# Tuning a minibinder against xanthine phosphoribosyltransferase

The target is the purine salvage enzyme xanthine phosphoribosyltransferase: MNILKDKINKEGIVIDNRILRVDMFLNHQLDIELLNEIGKEFKNRFKDKEINKILTVETSGIGIACVVAQYFNNVPVVFAKKHAGSNMGENVYESKVYSFTKDIEYTIKVSKDYIDKEDNILIIDDFLASGSAMSGLIDIAEKSGAIVEGVGIVIEKEFQKGRKIILNKGIQLESLAIIKGFEDNKVVFK

The starting design is a 94-residue minibinder: ERVGSIPFSVDEEGNWWAIYTSDDYDEDHSDDQLRLLVEAAQYFGENLRERVDPDVPDGTIQRVEFDLDDEYHVSVLVRRDGSNFEANITVDER

In silico complex, binder last:
Amino acid sequence: MNILKDKINKEGIVIDNRILRVDMFLNHQLDIELLNEIGKEFKNRFKDKEINKILTVETSGIGIACVVAQYFNNVPVVFAKKHAGSNMGENVYESKVYSFTKDIEYTIKVSKDYIDKEDNILIIDDFLASGSAMSGLIDIAEKSGAIVEGVGIVIEKEFQKGRKIILNKGIQLESLAIIKGFEDNKVVFK
Amino acid sequence: ERVGSIPFSVDEEGNWWAIYTSDDYDEDHSDDQLRLLVEAAQYFGENLRERVDPDVPDGTIQRVEFDLDDEYHVSVLVRRDGSNFEANITVDER
Repeated sequence: MNILKDKINKEGIVIDNRILRVDMFLNHQLDIELLNEIGKEFKNRFKDKEINKILTVETSGIGIACVVAQYFNNVPVVFAKKHAGSNMGENVYESKVYSFTKDIEYTIKVSKDYIDKEDNILIIDDFLASGSAMSGLIDIAEKSGAIVEGVGIVIEKEFQKGRKIILNKGIQLESLAIIKGFEDNKVVFK
Repeated sequence: ERVGSIPFSVDEEGNWWAIYTSDDYDEDHSDDQLRLLVEAAQYFGENLRERVDPDVPDGTIQRVEFDLDDEYHVSVLVRRDGSNFEANITVDER
């Protein structure tokens, strides 16, 4: 997606040819004009899918999913909640997720009232790397009997196992920008 | 005293890069802290072949520790992830 790549190149900050920051438009401050273009792009890429619900995880994915949903006939957005402990008394589908970055295990949960076998789901998230949270969302959808029609990702880190996890389940993955690394303090896209 | 921590991707040759996100361990690092993390990660990458066993199953975690100057202690957690590694580097004042 050239508009997204141009935004990353123009407004993203590259530090010492190694670190990309996009917090100024994507994962801390949200650029709504960009998110509208992202929503149009995901609609185009999933136009052949019958989507009736968008699933994401708190927190950064919610804003993106809400804008994207407007391009899918204002379908409902359901988000998984993160919980450090377990609440076994709740009527939820849940999945355990390991964060290598934070070296913790946590649980993501979705109420059984808001996801079921009648749902044709598009999963939306801002980043794909190892795919631990993504695997948890797919696990929840499968437990509910819902169909995961696709996964839409704004930025993917190339060479991480998250892509393989999704594709091995036969799920259509659309990543709007795939980053290979950096050259001359600029992002190299796939 | 913790100076900073950042996750990154690294290949078997020590080439590495990162995306800094709000989901990282520390919410905000100063530019000086990020440059120190870059220096530590660069040193790790240059010495990866001597310190990391590449012939391990996916998900295997290794720990590498070293000092930068007399001021900083560096700890790297490294996990096999297909053809590459996931890593998290942490820098503490000595």

The binder's second strand and the loop after it form backbone hydrogen bonds with target Arg18 and Leu20, and reach across to target Phe127 and Lys157. Its first helix lies against target Ile15, Asp16 and Ile19, while its later strands gather around Phe100 in a target loop.

Every structure and outcome here is computed, with nothing measured in a lab. Each step is compared with the best design so far, called the reference.

## Step 1: T21N

How does T21N compare with the starting design?

Prediction: It probably performs better, and becomes the reference.

Threonine and asparagine both rest against target Phe127 from this loop position, so the direct contact doesn't explain the gain. Elsewhere, binder Trp17 gains a backbone hydrogen bond to target Lys157 as other contacts with that lysine go, which may reflect a shift in seating.

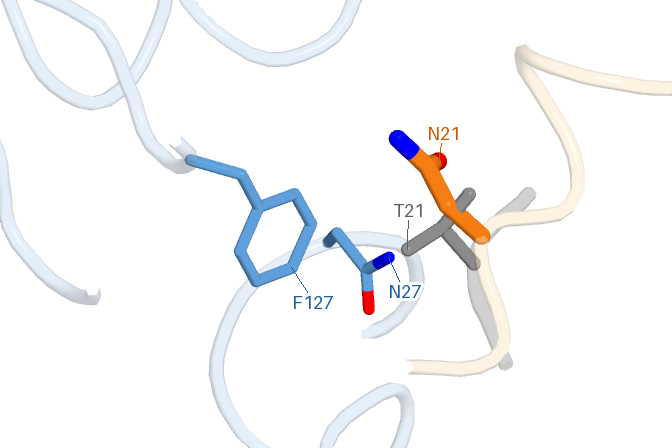
T21N beside target Asn27 and Phe127, with the old side chain in gray, the new one in orange and target residues in blue. The close-ups each come from a single predicted structure, whose polar contacts are dashed; the discussion ignores those that don't recur across predictions.

## Step 2: L34W

Should we keep or toss L34W?

Prediction: Toss; binding is expected to weaken.

Leu34, on the binder's first helix, nestles against target Ile15, Ile19 and Arg21. Tryptophan reaches the same residues, but binder Trp17 loses its hydrogen bonds to target Lys157 and Lys180. The bulky ring may nudge the rest of the interface out of place.

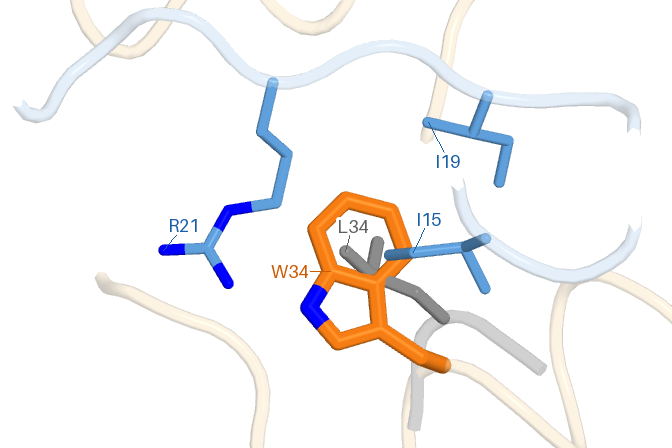
L34W with target Ile15, Ile19 and Arg21.

## Step 3: L34A

Is L34A an improvement or a regression?

Prediction: A large regression.

Alanine keeps none of leucine's steady contacts with target Ile15, Ile19 and Arg21, probably leaving a greasy patch poorly covered. Together with the tryptophan result, this suggests that the patch suits a medium-sized hydrophobic side chain.

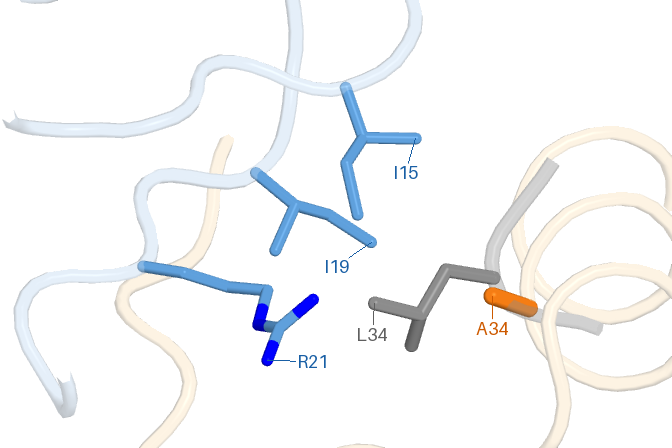
L34A with target Ile15, Ile19 and Arg21.

## Step 4: Y20D and N21I

How do Y20D and N21I together fare against the reference?

Prediction: They probably underperform it.

Both loop mutations look reasonable. Binder Asp20 keeps the backbone bond to target Leu20 and trades tyrosine's packing on target Arg21 for a salt bridge. Binder Ile21 still meets target Phe127 and adds Val22 and Asn27. Losing the aromatic ring may outweigh these additions, but neither mutation is isolated here.

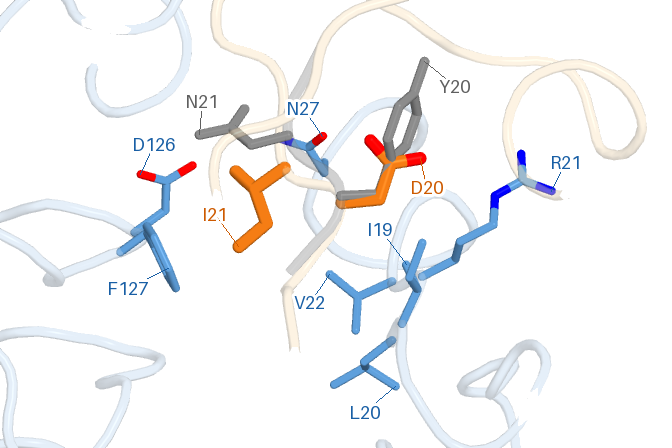
Y20D and N21I among target Leu20, Arg21, Val22, Asn27 and Phe127.

## Step 5: Y20R

Is Y20R one to keep or to toss?

Prediction: Toss; modelled binding worsens.

Like tyrosine, arginine bonds through its backbone to target Leu20 and leans on target Arg21, and it adds a backbone hydrogen bond to target Asn27. It also puts a positive charge beside Arg21, so repulsion is a plausible cost.

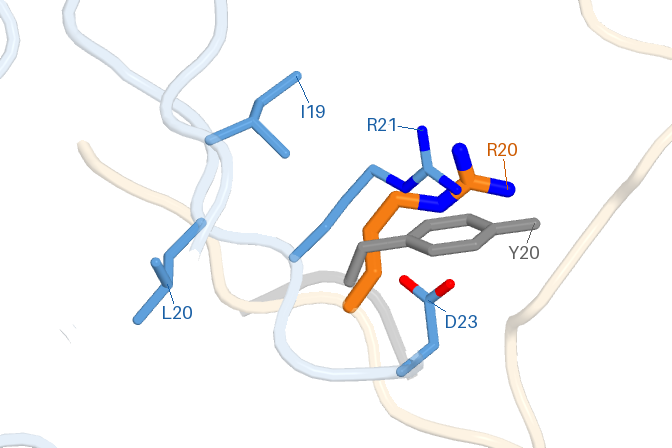
Y20R near target Ile19, Leu20, Arg21 and Asp23.

## Step 6: L34F and V38L

Do L34F and V38L move the design forward or back?

Prediction: A long way back.

Both helix side chains grow, yet touch less of the target. Binder position 34 loses target Arg21, and position 38 loses target Asp16 and Arg18 while keeping Ile19. Shape appears to matter as well as hydrophobicity, though the blame can't be divided between the mutations.

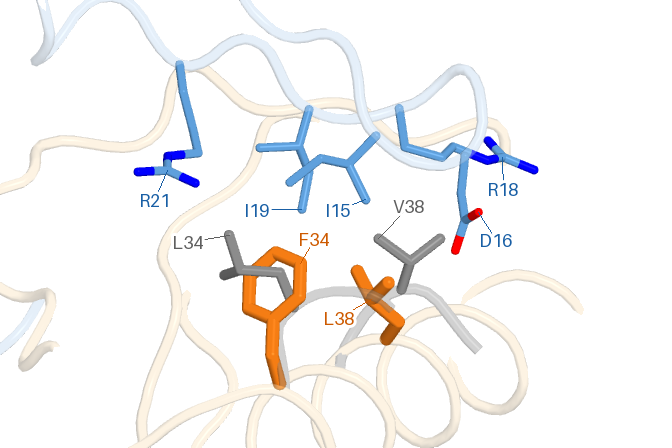
L34F and V38L facing target Ile15, Asp16, Arg18, Ile19 and Arg21.

## Step 7: D26Y and R35H

How does a variant with D26Y and R35H measure up?

Prediction: It likely falls short of the reference.

In the binder loop, Tyr26 reaches target Lys102, where aspartate had no stable partner. On the helix, His35 keeps arginine's contact with target Asp16 and adds a hydrogen bond. Histidine is mostly neutral, however, and may complement that acid less well. Binder Leu34 also slips off target Ile19, and either mutation could be responsible.

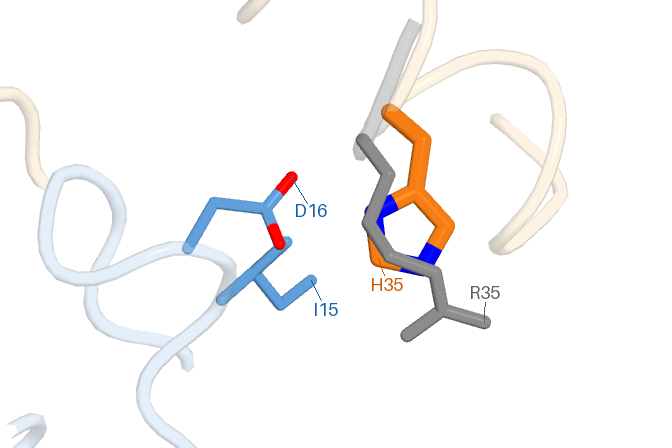
R35H next to target Ile15 and Asp16.

## Step 8: D24W and Y25E

D24W with Y25E: keep or toss?

Prediction: Toss; computed binding declines.

In the reference loop, Asp24 only grazes target Thr101 and Lys102, while Tyr25 sits against Thr101. Neither replacement finds a lasting contact. The lost tyrosine packing is one possible cause, but the paired change leaves that open.

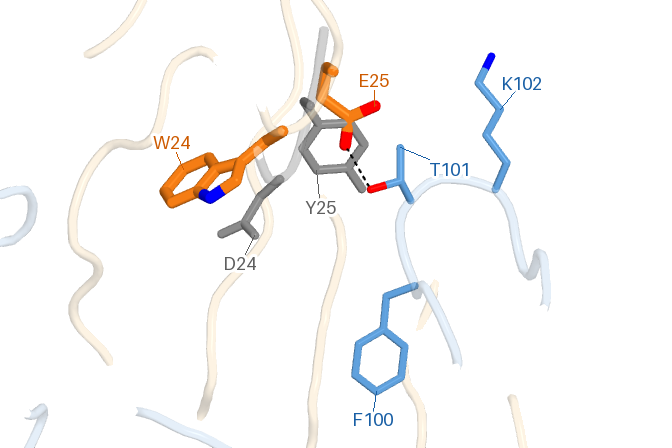
D24W and Y25E near target Phe100, Thr101 and Lys102.

## Step 9: E86M

Does E86M bring an improvement or a regression?

Prediction: Neither; it performs about on par, and the reference keeps Glu86.

On the binder's fifth strand, glutamate and methionine both lie against target Phe100. Glutamate's carbon stem may already supply the useful packing, leaving little for a greasier side chain to add.

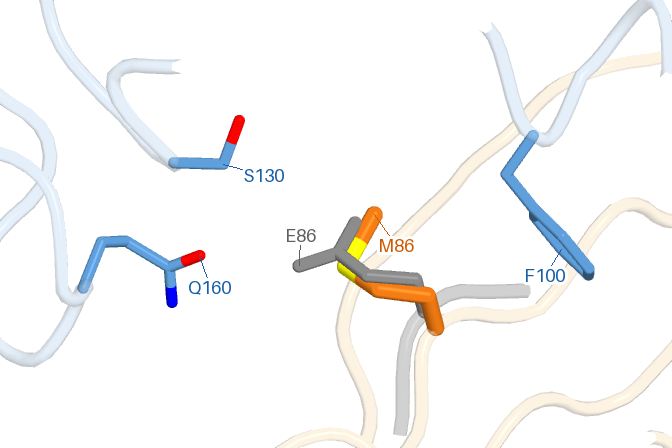
E86M with target Phe100, Ser130 and Gln160.

## Step 10: Q42R

What does Q42R do relative to the reference?

Prediction: It probably makes the design worse.

Gln42, on the binder helix, both touches and hydrogen bonds to target Arg18. Arginine holds no consistent target contact there. It lacks glutamine's hydrogen bond acceptor and shares Arg18's charge, so it may simply turn away.

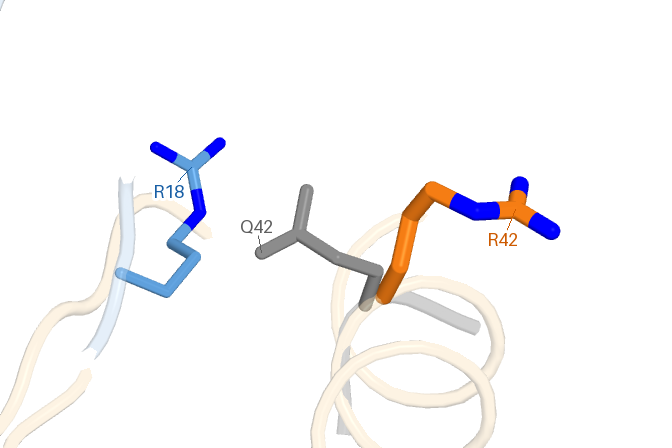
Q42R beside target Arg18.

## Step 11: V38N

Should V38N stay or go?

Prediction: It goes; weaker binding is expected.

Binder Val38 fits against target Asp16, Arg18 and Ile19, whereas asparagine only skims the surface. Binder Trp17 also loses hydrogen bonds to the target. A polar amide seems a poor substitute for compact, nonpolar valine on this helix face.

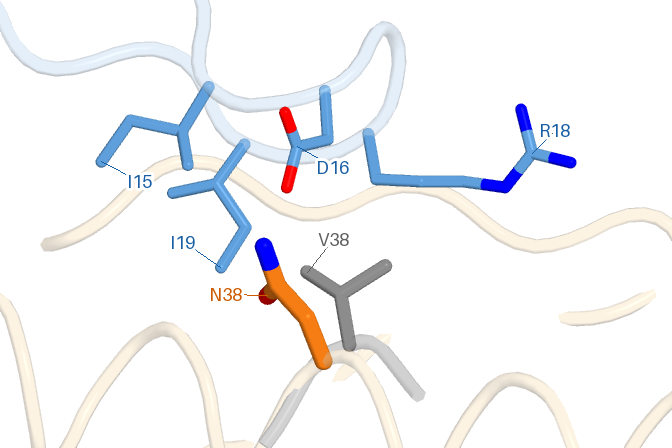
V38N with target Ile15, Asp16, Arg18 and Ile19.

## Step 12: Q42M

Is Q42M a gain or a setback?

Prediction: A setback.

Methionine is close to glutamine in size, but it loses the hydrogen bond to target Arg18 and hardly touches it. With charged and neutral replacements both falling behind, glutamine's amide looks useful in this reference.

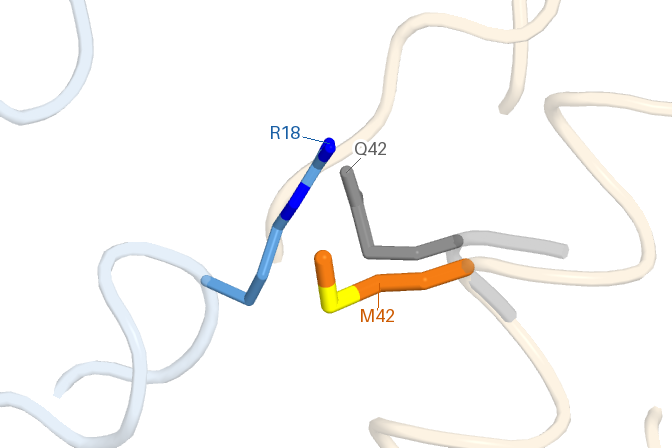
Q42M beside target Arg18.

## Step 13: Y20I

How does Y20I stand against the reference?

Prediction: It probably performs far worse.

Isoleucine preserves the backbone bond to target Leu20 and the contact with Arg21, and even adds target Ile19. Binder Trp17 loses hydrogen bonds, but that also happens in milder setbacks, so the contacts don't explain the size of the drop. Perhaps branching close to the backbone suits this loop less than tyrosine does.

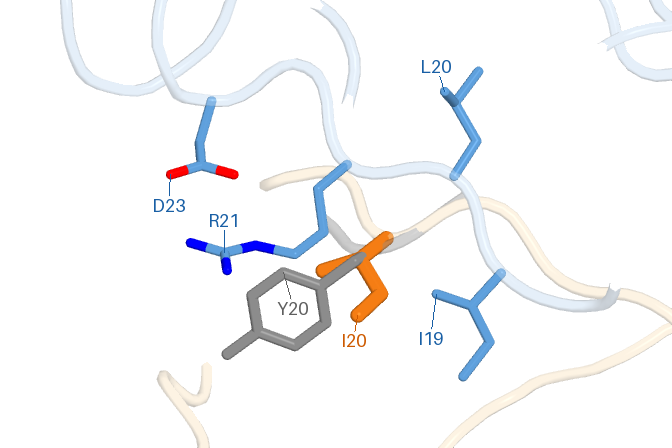
Y20I near target Ile19, Leu20, Arg21 and Asp23.

## Step 14: S22P

Do we keep or toss S22P?

Prediction: Keep; modelled binding improves, making this the new reference.

Binder Ser22 has no steady partner in the outgoing reference, while proline settles against target Asp23 and Asn27. Its ring also restricts the backbone, which may hold the loop in a shape that fits the target.

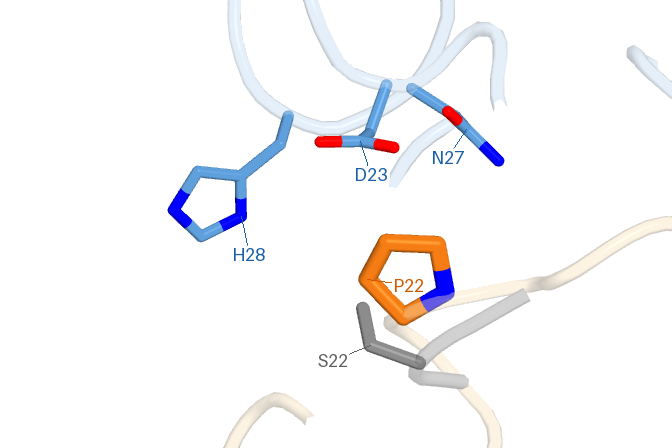
S22P with target Asp23, Asn27 and His28.

## Step 15: W16L and A87I

Are W16L and A87I together an improvement or a regression?

Prediction: An improvement, and both carry forward.

On the second strand, Leu16 keeps the backbone bond to target Arg18 but gives up tryptophan's packing. On the fifth, Ile87 only brushes target Phe100, as alanine did.

Elsewhere, binder Phe8, Ser9 and Glu12 gain contacts with target Ile19, Lys157 and Phe159, respectively, while binder Trp17 and Gln42 lose hydrogen bonds. The benefit may be indirect, and can't be assigned to either mutation.

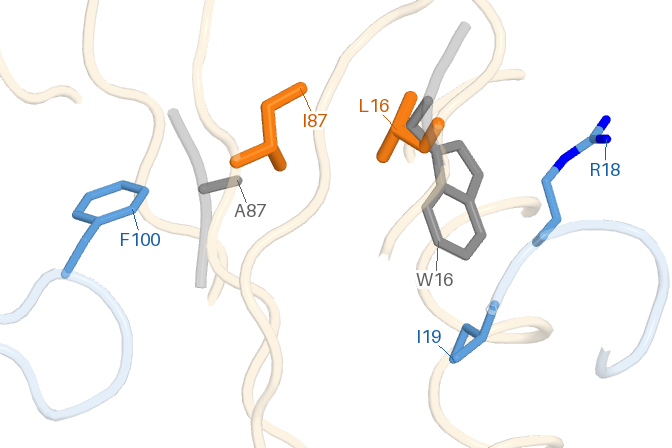
W16L and A87I with target Arg18, Ile19 and Phe100.

## Step 16: N21V and N88I

How do N21V and N88I compare with the reference?

Prediction: They probably underperform it.

Both positions keep their partners: target Phe127 for loop residue 21, and target Phe100 and Thr101 for strand residue 88. However, binder Pro22 leaves target Asn27, and binder Asp23 loses its hydrogen bond to the backbone of target Ser60. A disturbed loop is plausible, though either mutation could contribute.

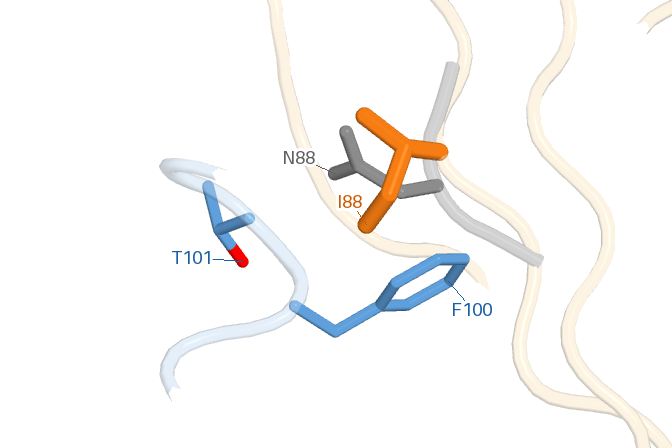
N88I beside target Phe100 and Thr101.

## Step 17: N21T

N21T restores the starting residue: keep or toss?

Prediction: Toss; binding is expected to worsen, so Asn21 stays.

Threonine still touches target Phe127, but binder Pro22 loses target Asp23 and Asn27, and the bond to the target Ser60 backbone goes again. This agrees with step 1 and suggests that asparagine helps by positioning its neighbours.

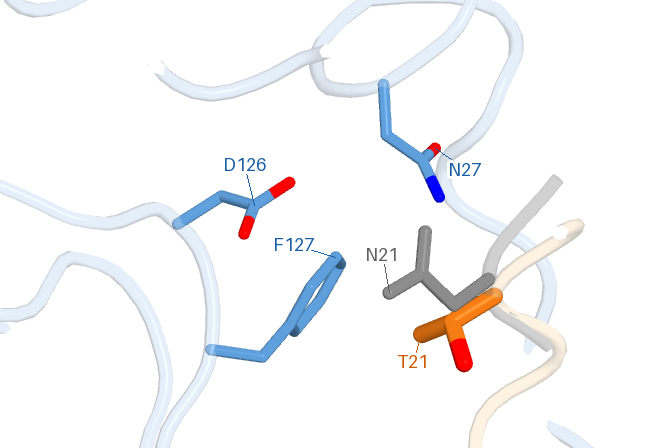
N21T with target Asn27, Asp126 and Phe127.

## What this target wants

The best design comes from step 15, carries W16L, T21N, S22P and A87I, and is predicted to bind far better than the start, with a confidently modelled interface.

Its sequence is: ERVGSIPFSVDEEGNLWAIYNPDDYDEDHSDDQLRLLVEAAQYFGENLRERVDPDVPDGTIQRVEFDLDDEYHVSVLVRRDGSNFEINITVDER

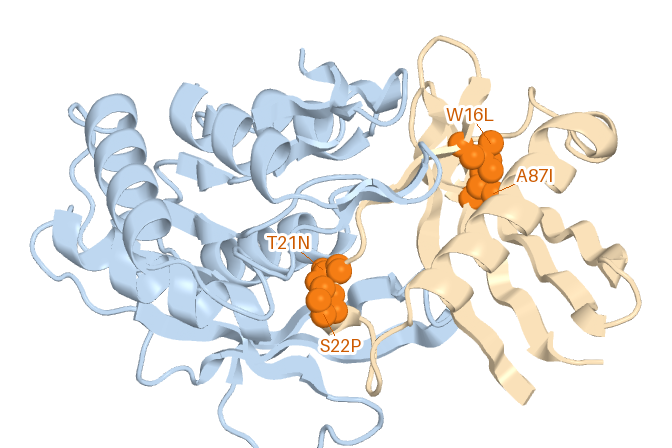
The whole final complex, with the target in pale blue, the binder in pale orange and side chains that differ from the start as orange spheres.

The predictions favor a binder that pairs its backbone, at Ala18 and Tyr20, with the target strand at Arg18 and Leu20. Alongside, binder Trp17 covers target Lys157 and residues 179 to 182, and the later strands surround target Phe100, where binder position 86 accepts glutamate or methionine.

In the binder loop, they favor tyrosine at 20 against target Arg21, asparagine at 21 against target Phe127, and proline at 22. Arginine or isoleucine at 20 and threonine at 21 are best avoided. Valine and isoleucine at 21 also appear in poorer designs, though only alongside other mutations.

On the helix, the preference is for modestly sized hydrophobic side chains, Leu34 and Val38, over the target's Ile15 and Ile19 patch. Shrinking or enlarging position 34, or putting a polar amide at 38, weakens predicted binding. Glutamine beats arginine and methionine at 42, although its hydrogen bond is absent from the best design. Leu16 and Ile87 are supported only as a pair. Across the site, the predictions favor close fit over added bulk or charge.